# A helical minibinder against a BrnT family toxin

The starting design, a 70-residue minibinder, rested its first and third helices against a bacterial BrnT family toxin.

Target: MEYKWDETKNEANIRKHKIDFSDVPAVFKGAMLIDYADRFDYGEDRWIGMGLLYGIVVVVVFTEPGEDTLRIISARKGVATEAESFGYG

Starting design: HIREEFVKIILRVLRKGRKTGKGSPIDVHEEVVKQMKEKIAKQPEEEKKESLEYLNDYEENFRNSVAANQ

Here is the predicted structure of the unmutated complex.
């Protein structure tokens, strides 16, 4: 599995959410709950997944541009209701 | 890696459910679990422990998700 991202978007995500995309591959190596994001229009499936990053519930938006490639779009800490759904409150 | 292969199973099932109409969350979960179990059954014994831990965590997360949304 190869992980890719736009570094400008990563810099914005670090400022806004305090999560570096370089840490996000660890989320995909644990159990996740995954669904379609609300919008996959314009010919690209977008996924939203919830999983653990160093014991913290996080929400990751990503795409799969190639068979063994994931592109990270955003990553944020899950809010209380999301953490509760993953077994953390 | 083994855990990343299970993510691919989830994505594949979700895509299939979209194409065939709409898979309910329960329908998607049942198919994902089925395919994960089929993959685990074919694995070498030394890989099964890690894969079963993933499956257990996946099933637990789904149960918690269902309970939270009831």
């Amino acid at each position: 599995m190869e992980y890719k991202w736009d570094e400008t978007k990563n810099e914005a995500n670090i400022r806004k959410h305090k999560i570096d995309f370089s840490d996000v591959p660890a989320v995909f190596k644990g159990a996740m709950l995954i669904d379609y994001a609300d919008r996959f229009d314009y010919g690209e499936d977008r996924w939203i997944g919830m999983g653990l990053l160093y014991g913290i519930v996080v929400v990751v938006v990503f795409t799969e541009p190639g068979e063994d490639t994931l592109r990270i779009i955003s990553a944020r800490k899950g809010v209380a209701t999301e953490a509760e759904s993953f077994g953390y409150g | 890696h083994i855990r990343e292969e299970f993510v691919k199973i989830i994505l594949r099932v979700l895509r299939k459910g979209r194409k065939t109409g709409k898979g309910s969350p329960i329908d998607v979960h049942e198919e994902v679990v089925k395919q994960m179990k089929e993959k685990i059954a074919k694995q070498p014994e030394e890989e099964k422990k890690e894969s079963l831990e993933y499956l257990n965590d996946y099933e637990e997360n789904f149960r918690n998700s269902v309970a939270a949304n009831q």

All structures and outcomes here were computed, and remain plausible but unmeasured predictions.

On binder helix 1, I10, L11 and L14 covered a hydrophobic patch formed by target I34, W47 and F62, flanked by the binder's charged E4, K8 and R15. Helix 3 ran past target G30, A31 and L33 toward target S85 and F86. Each round changed the best binder so far, called the reference. Residues below are the binder's unless assigned to the target.

## The helix 1 face and its helix 3 neighbours

With V7K/L11N/A68G, the round 1 binder was predicted to hold the target far more loosely. L11 had nestled against target I34, W47 and F62, and the variant could not be placed reliably. A polar amide probably suited that patch poorly, though the other substitutions may have contributed.

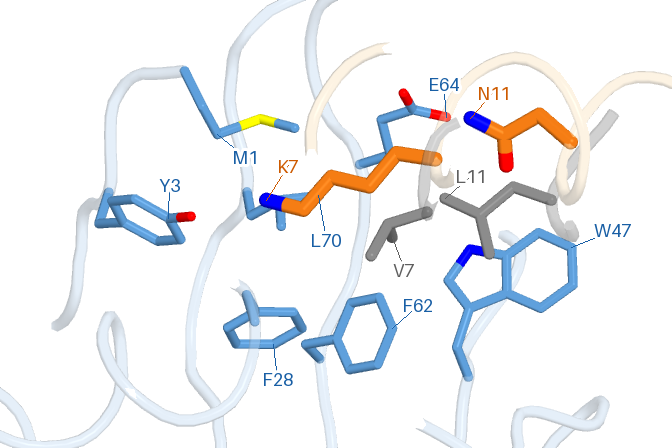
L11N and V7K overlaid on the reference pose near target F28, W47 and F62, with old side chains gray, new ones orange and target residues blue. Here and below, any dashes link polar atoms that lie close in one sampled model; only those that persist from model to model count as bonds in the text.

Round 2 made V7A/R15V/D57E, and predicted binding deteriorated sharply versus the reference. R15 had formed salt bridges with target D45 and E64 while leaning on target W47. No dependable pose emerged, but valine has neither the charge nor the reach for such bridges.

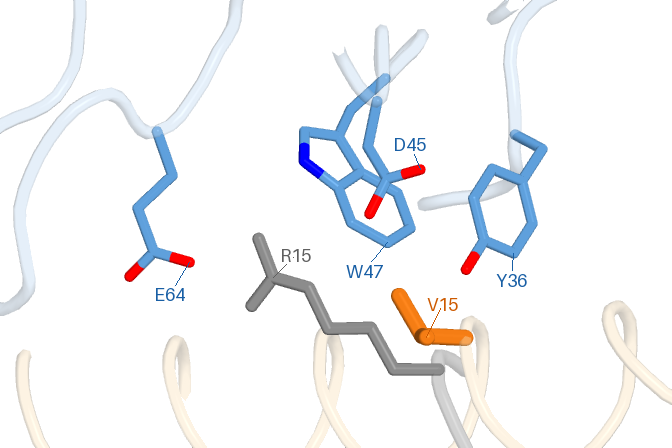
R15V overlaid on the reference pose near target D45, W47 and E64.

Where L14M/R18M/F62W/N64V was made, in round 3, modelled affinity slipped. L14 had touched target I34 and W47, and R18 target Y36. Methionines may have fitted these surfaces less well, although their placement was uncertain.

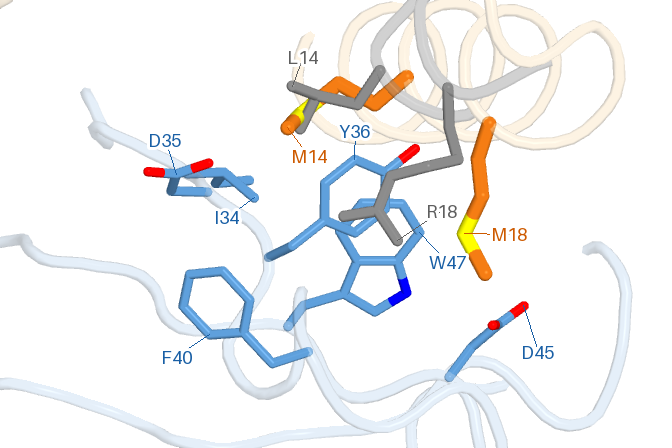
L14M and R18M beside target I34, Y36 and W47.

Round 4's R15H/Y54F/N61W read as a probable loss in computed affinity. The new contacts were unresolved. Short, mostly neutral histidine would struggle to replace the R15 salt bridges, and tryptophan may have crowded the site of N61 against target L33 and F86.

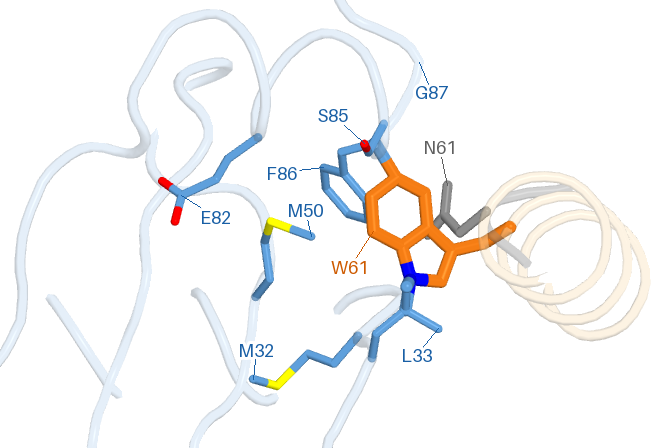
N61W beside target L33 and F86.

Carrying L14A/D57P/S65A, the round 5 binder was expected to bind more loosely. It had no trustworthy pose. Alanine removed most of the side chain that had met target I34 and W47, while proline may have distorted helix 3.

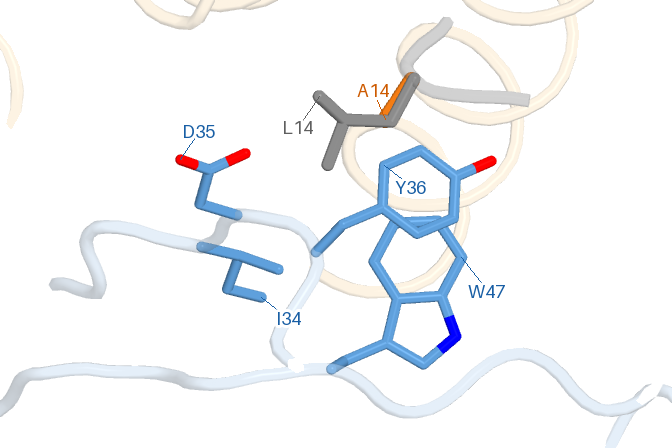
L14A beside target I34 and W47.

Round 6 brought L14Q/D57G/S65Y, and computed binding fell below the reference. The variant's position was unclear. Glutamine put a polar group where leucine had covered hydrophobic target surface, and glycine tends to loosen helices; either could have mattered.

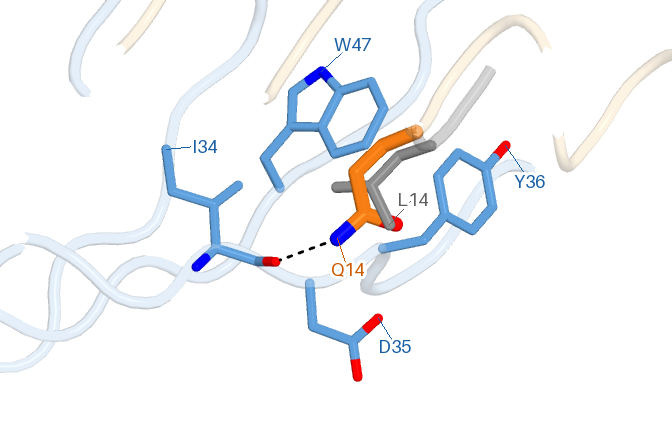
L14Q beside target I34 and W47.

Where round 7 introduced K8E/R15V/S65N, predicted affinity dropped steeply. K8 had paired with target D68, and R15 with target D45 and E64. Although no reliable pose showed it, reversing one positive charge and removing the other probably mismatched this acidic rim.

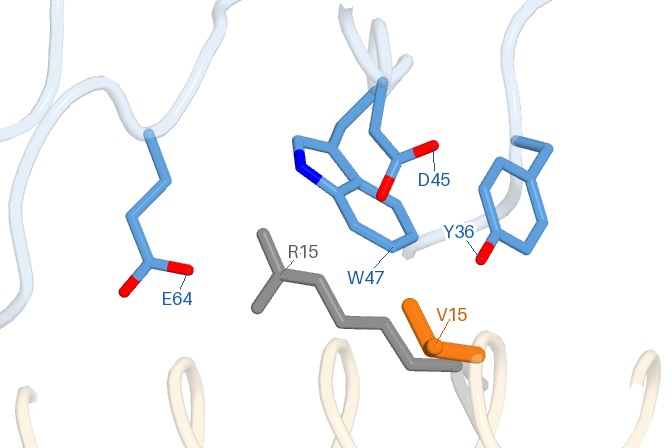
R15V superimposed on the reference pose beside target D45, W47 and E64.

The forecast for R3I/L14A/Y58I/N64R in round 8 was a likely loss in affinity. R3 had rested on target K29, and Y58 had grazed target A31 and M32. Shortening L14 was again a plausible cause, but the arrangement was too uncertain to tell.

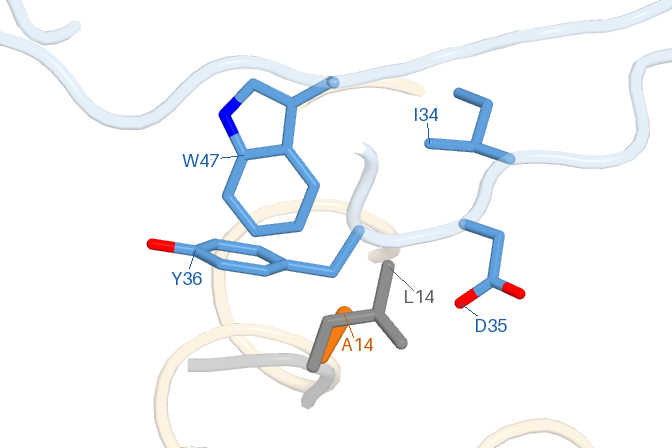
L14A near target I34, Y36 and W47.

With V7Y/I10W/L11F/L14M, round 9's binder was predicted to bind much more weakly. The original aliphatic side chains had gathered around target I34, and their replacements found no convincing placement. The face stayed largely hydrophobic, suggesting that size and shape mattered too.

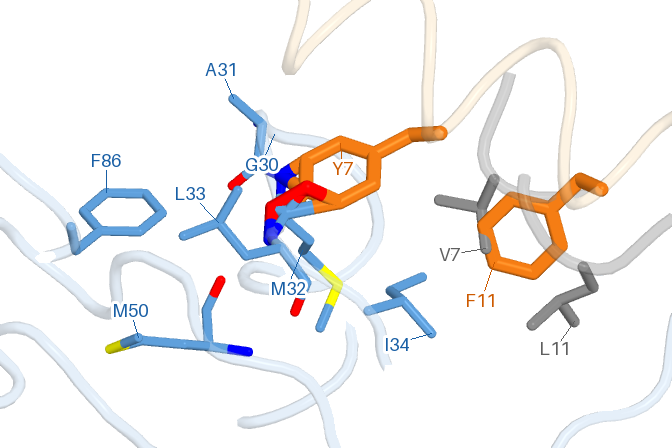
V7Y and L11F with target M32, L33 and I34.

## Helix 3 and the edges of the interface

Round 10 made N61H/N64A/S65Y, and predicted binding improved over the reference. H61 kept the contacts with target L33 and F86, reached target Y88 and hydrogen-bonded to the target F86 backbone. Y65 retained the backbone bond to target S85 and added packing against target L33, while A64 only brushed the surface. Nearby, F62 settled onto target L33 and N69 bonded to target S85.

Fuller coverage of this region plausibly helped, though no substitution could be credited alone. S65Y had also appeared in round 6, so a losing combination need not condemn each member. This design became the reference.

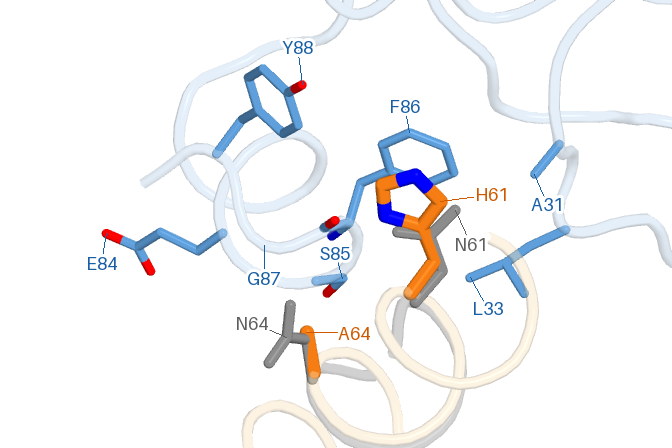
N61H and N64A near target L33, S85, F86 and Y88.

Where E4D/K8T/A68I was made, in round 11, expected affinity declined. The shorter D4 gained a salt bridge to target K29 but lost the hydrogen bond to target Y3, and T8 gave up the bridge to target D68. Added contact between I68 and target E84 apparently did not compensate.

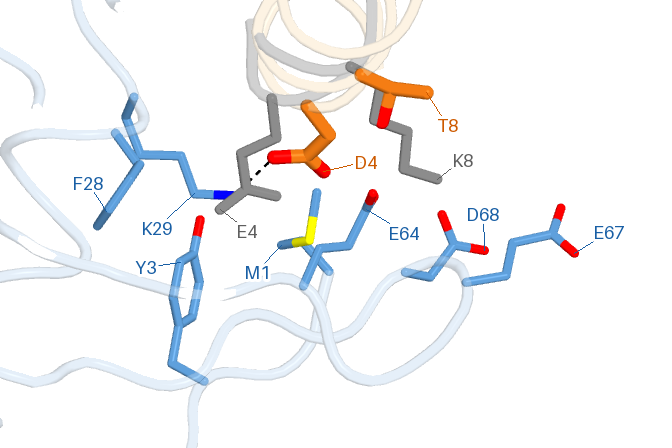
E4D and K8T near target Y3, K29 and D68.

Round 12's E30A/M36I/A64S read as a probable gain in modelled affinity and was carried forward. S64 hydrogen-bonded to the backbone of target S85 and G87, while N69 lost its bond to target S85. Positions 30 and 36, on helix 2, made no lasting target contact but could have acted through the fold.

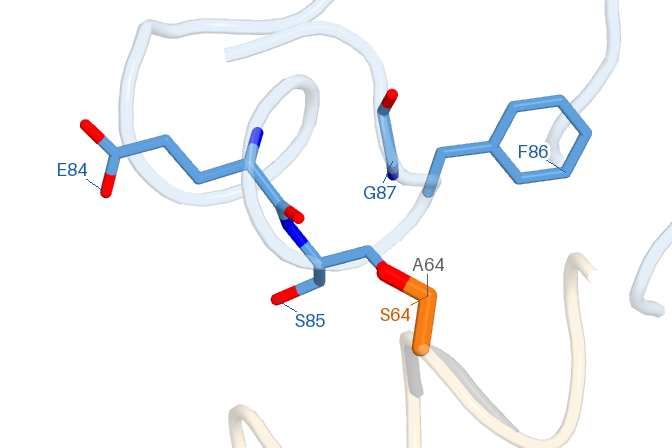
A64S beside target S85 and G87.

With H1S/G23D/E47L/S64A, the round 13 binder was predicted to bind more tightly and became the reference. Restoring alanine removed the serine's hydrogen bonds, and N69 regained its bond to target S85. S1 merely grazed target K29, and D23 and L47 made no persistent target contact. The contacts did not clearly explain the gain, but S64 was evidently dispensable here.

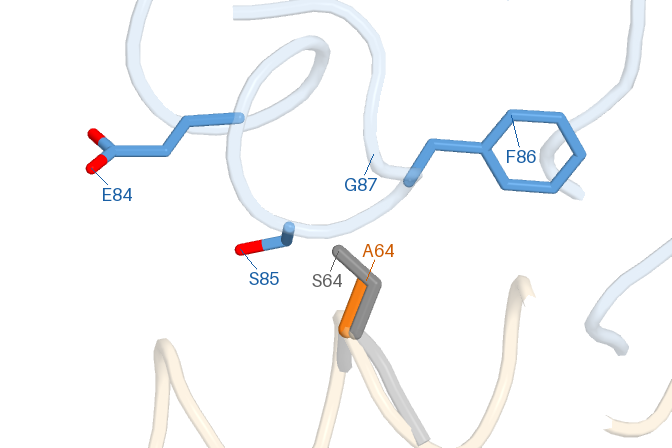
S64A beside target S85 and G87.

## The hydrophobic patch and its polar rim

Round 14 introduced R3E/E4L/L11Y/A68D, and computed binding deteriorated greatly versus the reference. No credible pose remained. Leucine could not reproduce the E4 hydrogen bond to target Y3, and tyrosine may have been too large for the L11 site by target W47 and F62.

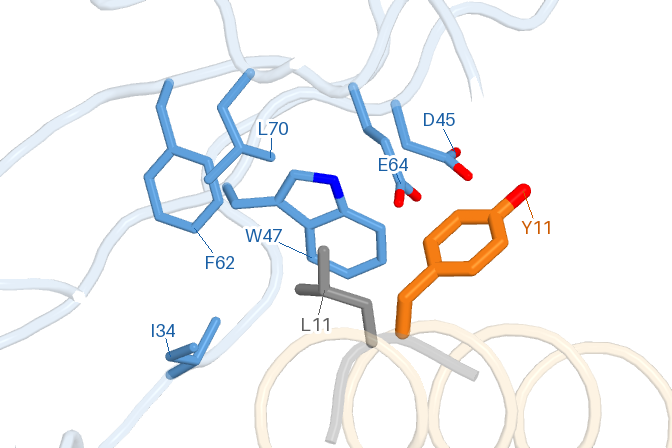
L11Y overlaid on the reference pose near target I34, W47 and F62.

Where round 15 made E4W/I10W/R18L/Y54H, predicted affinity fell steeply. W10 lay along target M32, L33 and I34, and L18 met target W47, but W4 and H54 lost steady contact. The binder shifted, separating L11 from target I34, R15 from target D45 and H61 from target L33. Added bulk may have displaced the original fit.

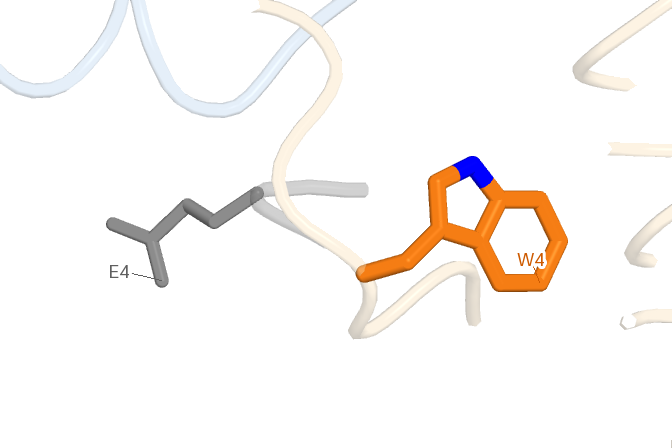
E4W, with the old binder overlaid on the new pose and no target residue close enough to draw.

The prediction for K8Y/L11I/A64L/Y65T in round 16 was a probable large loss in affinity. Y8 traded the salt bridge with target D68 for hydrogen bonds to the backbone of target D68 and T69. I11 no longer reached target I34 or E64, and N69 released target S85, although T65 bonded to that residue's backbone. The new hydrogen bonds seemingly could not replace charge pairing and leucine's shape.

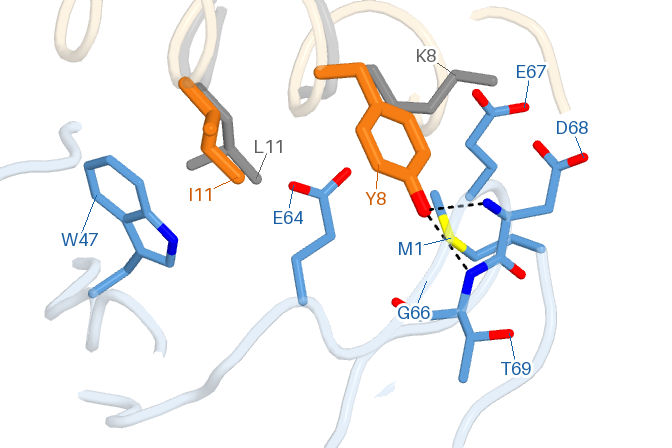
K8Y and L11I near target W47, D68 and T69.

With E4F/R15L/H61M, round 17's binder was expected to bind far more loosely. F4 lost the bond to target Y3, L15 the bridges to target D45 and E64, and M61 the bond to the target F86 backbone. Each still touched the target, suggesting that nonpolar contact was a poor substitute for these polar interactions.

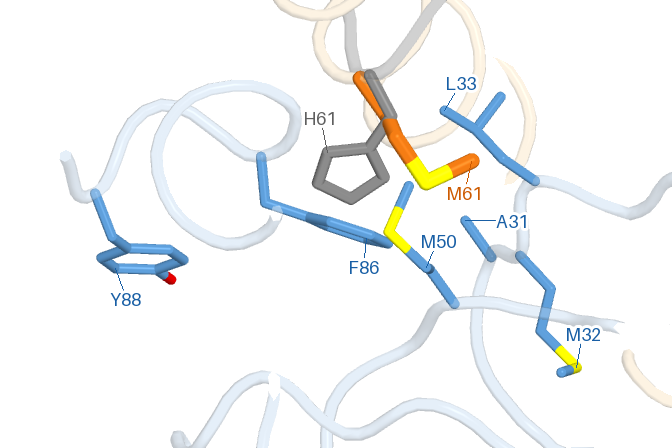
H61M beside target A31, M32, L33 and F86.

Round 18 made L14I/R18E/F62Y, and modelled binding worsened against the reference. I14 exchanged contact with target D35 for target Y36, to which E18 also hydrogen-bonded, while Y62 kept only a light touch on target L33. Looser packing there, or another negative charge near the acidic rim, may have been responsible.

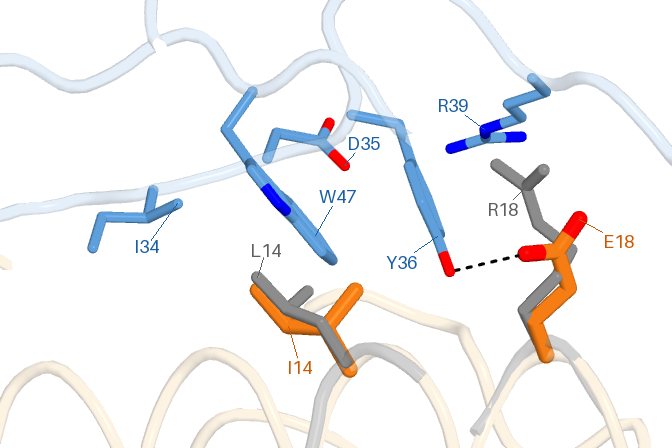
L14I and R18E near target I34, Y36 and W47.

## The interface as a whole

The best design came from round 13 and was predicted to bind far better than the start. It carried H1S/G23D/E30A/M36I/E47L/N61H/N64A/S65Y.

Final design: SIREEFVKIILRVLRKGRKTGKDSPIDVHAEVVKQIKEKIAKQPEELKKESLEYLNDYEEHFRAYVAANQ

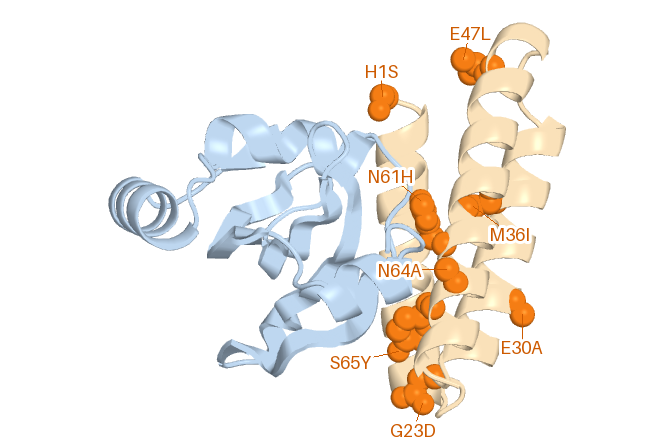
The final complex, with the target pale blue, the binder pale orange and side chains differing from the start as orange spheres.

Because substitutions always came in groups, preferences at single positions remained inferences. On helix 1, the predictions favored moderately sized aliphatic side chains, I10, L11 and L14, over the patch of target I34, W47 and F62. Around it they favored long charged partners: E4 for the hydrogen bond to target Y3, K8 for target D68, and R15 for target D45 and E64.

On helix 3, they favored H61 bonding to the target F86 backbone, aromatic F62 and Y65 against target L33, a small residue at position 64, and a backbone bond from position 65 to target S85. They disfavored combinations that enlarged, shortened, rebranched or polarized the central leucines, removed positive charge facing the acidic rim, or put proline or glycine into helix 3.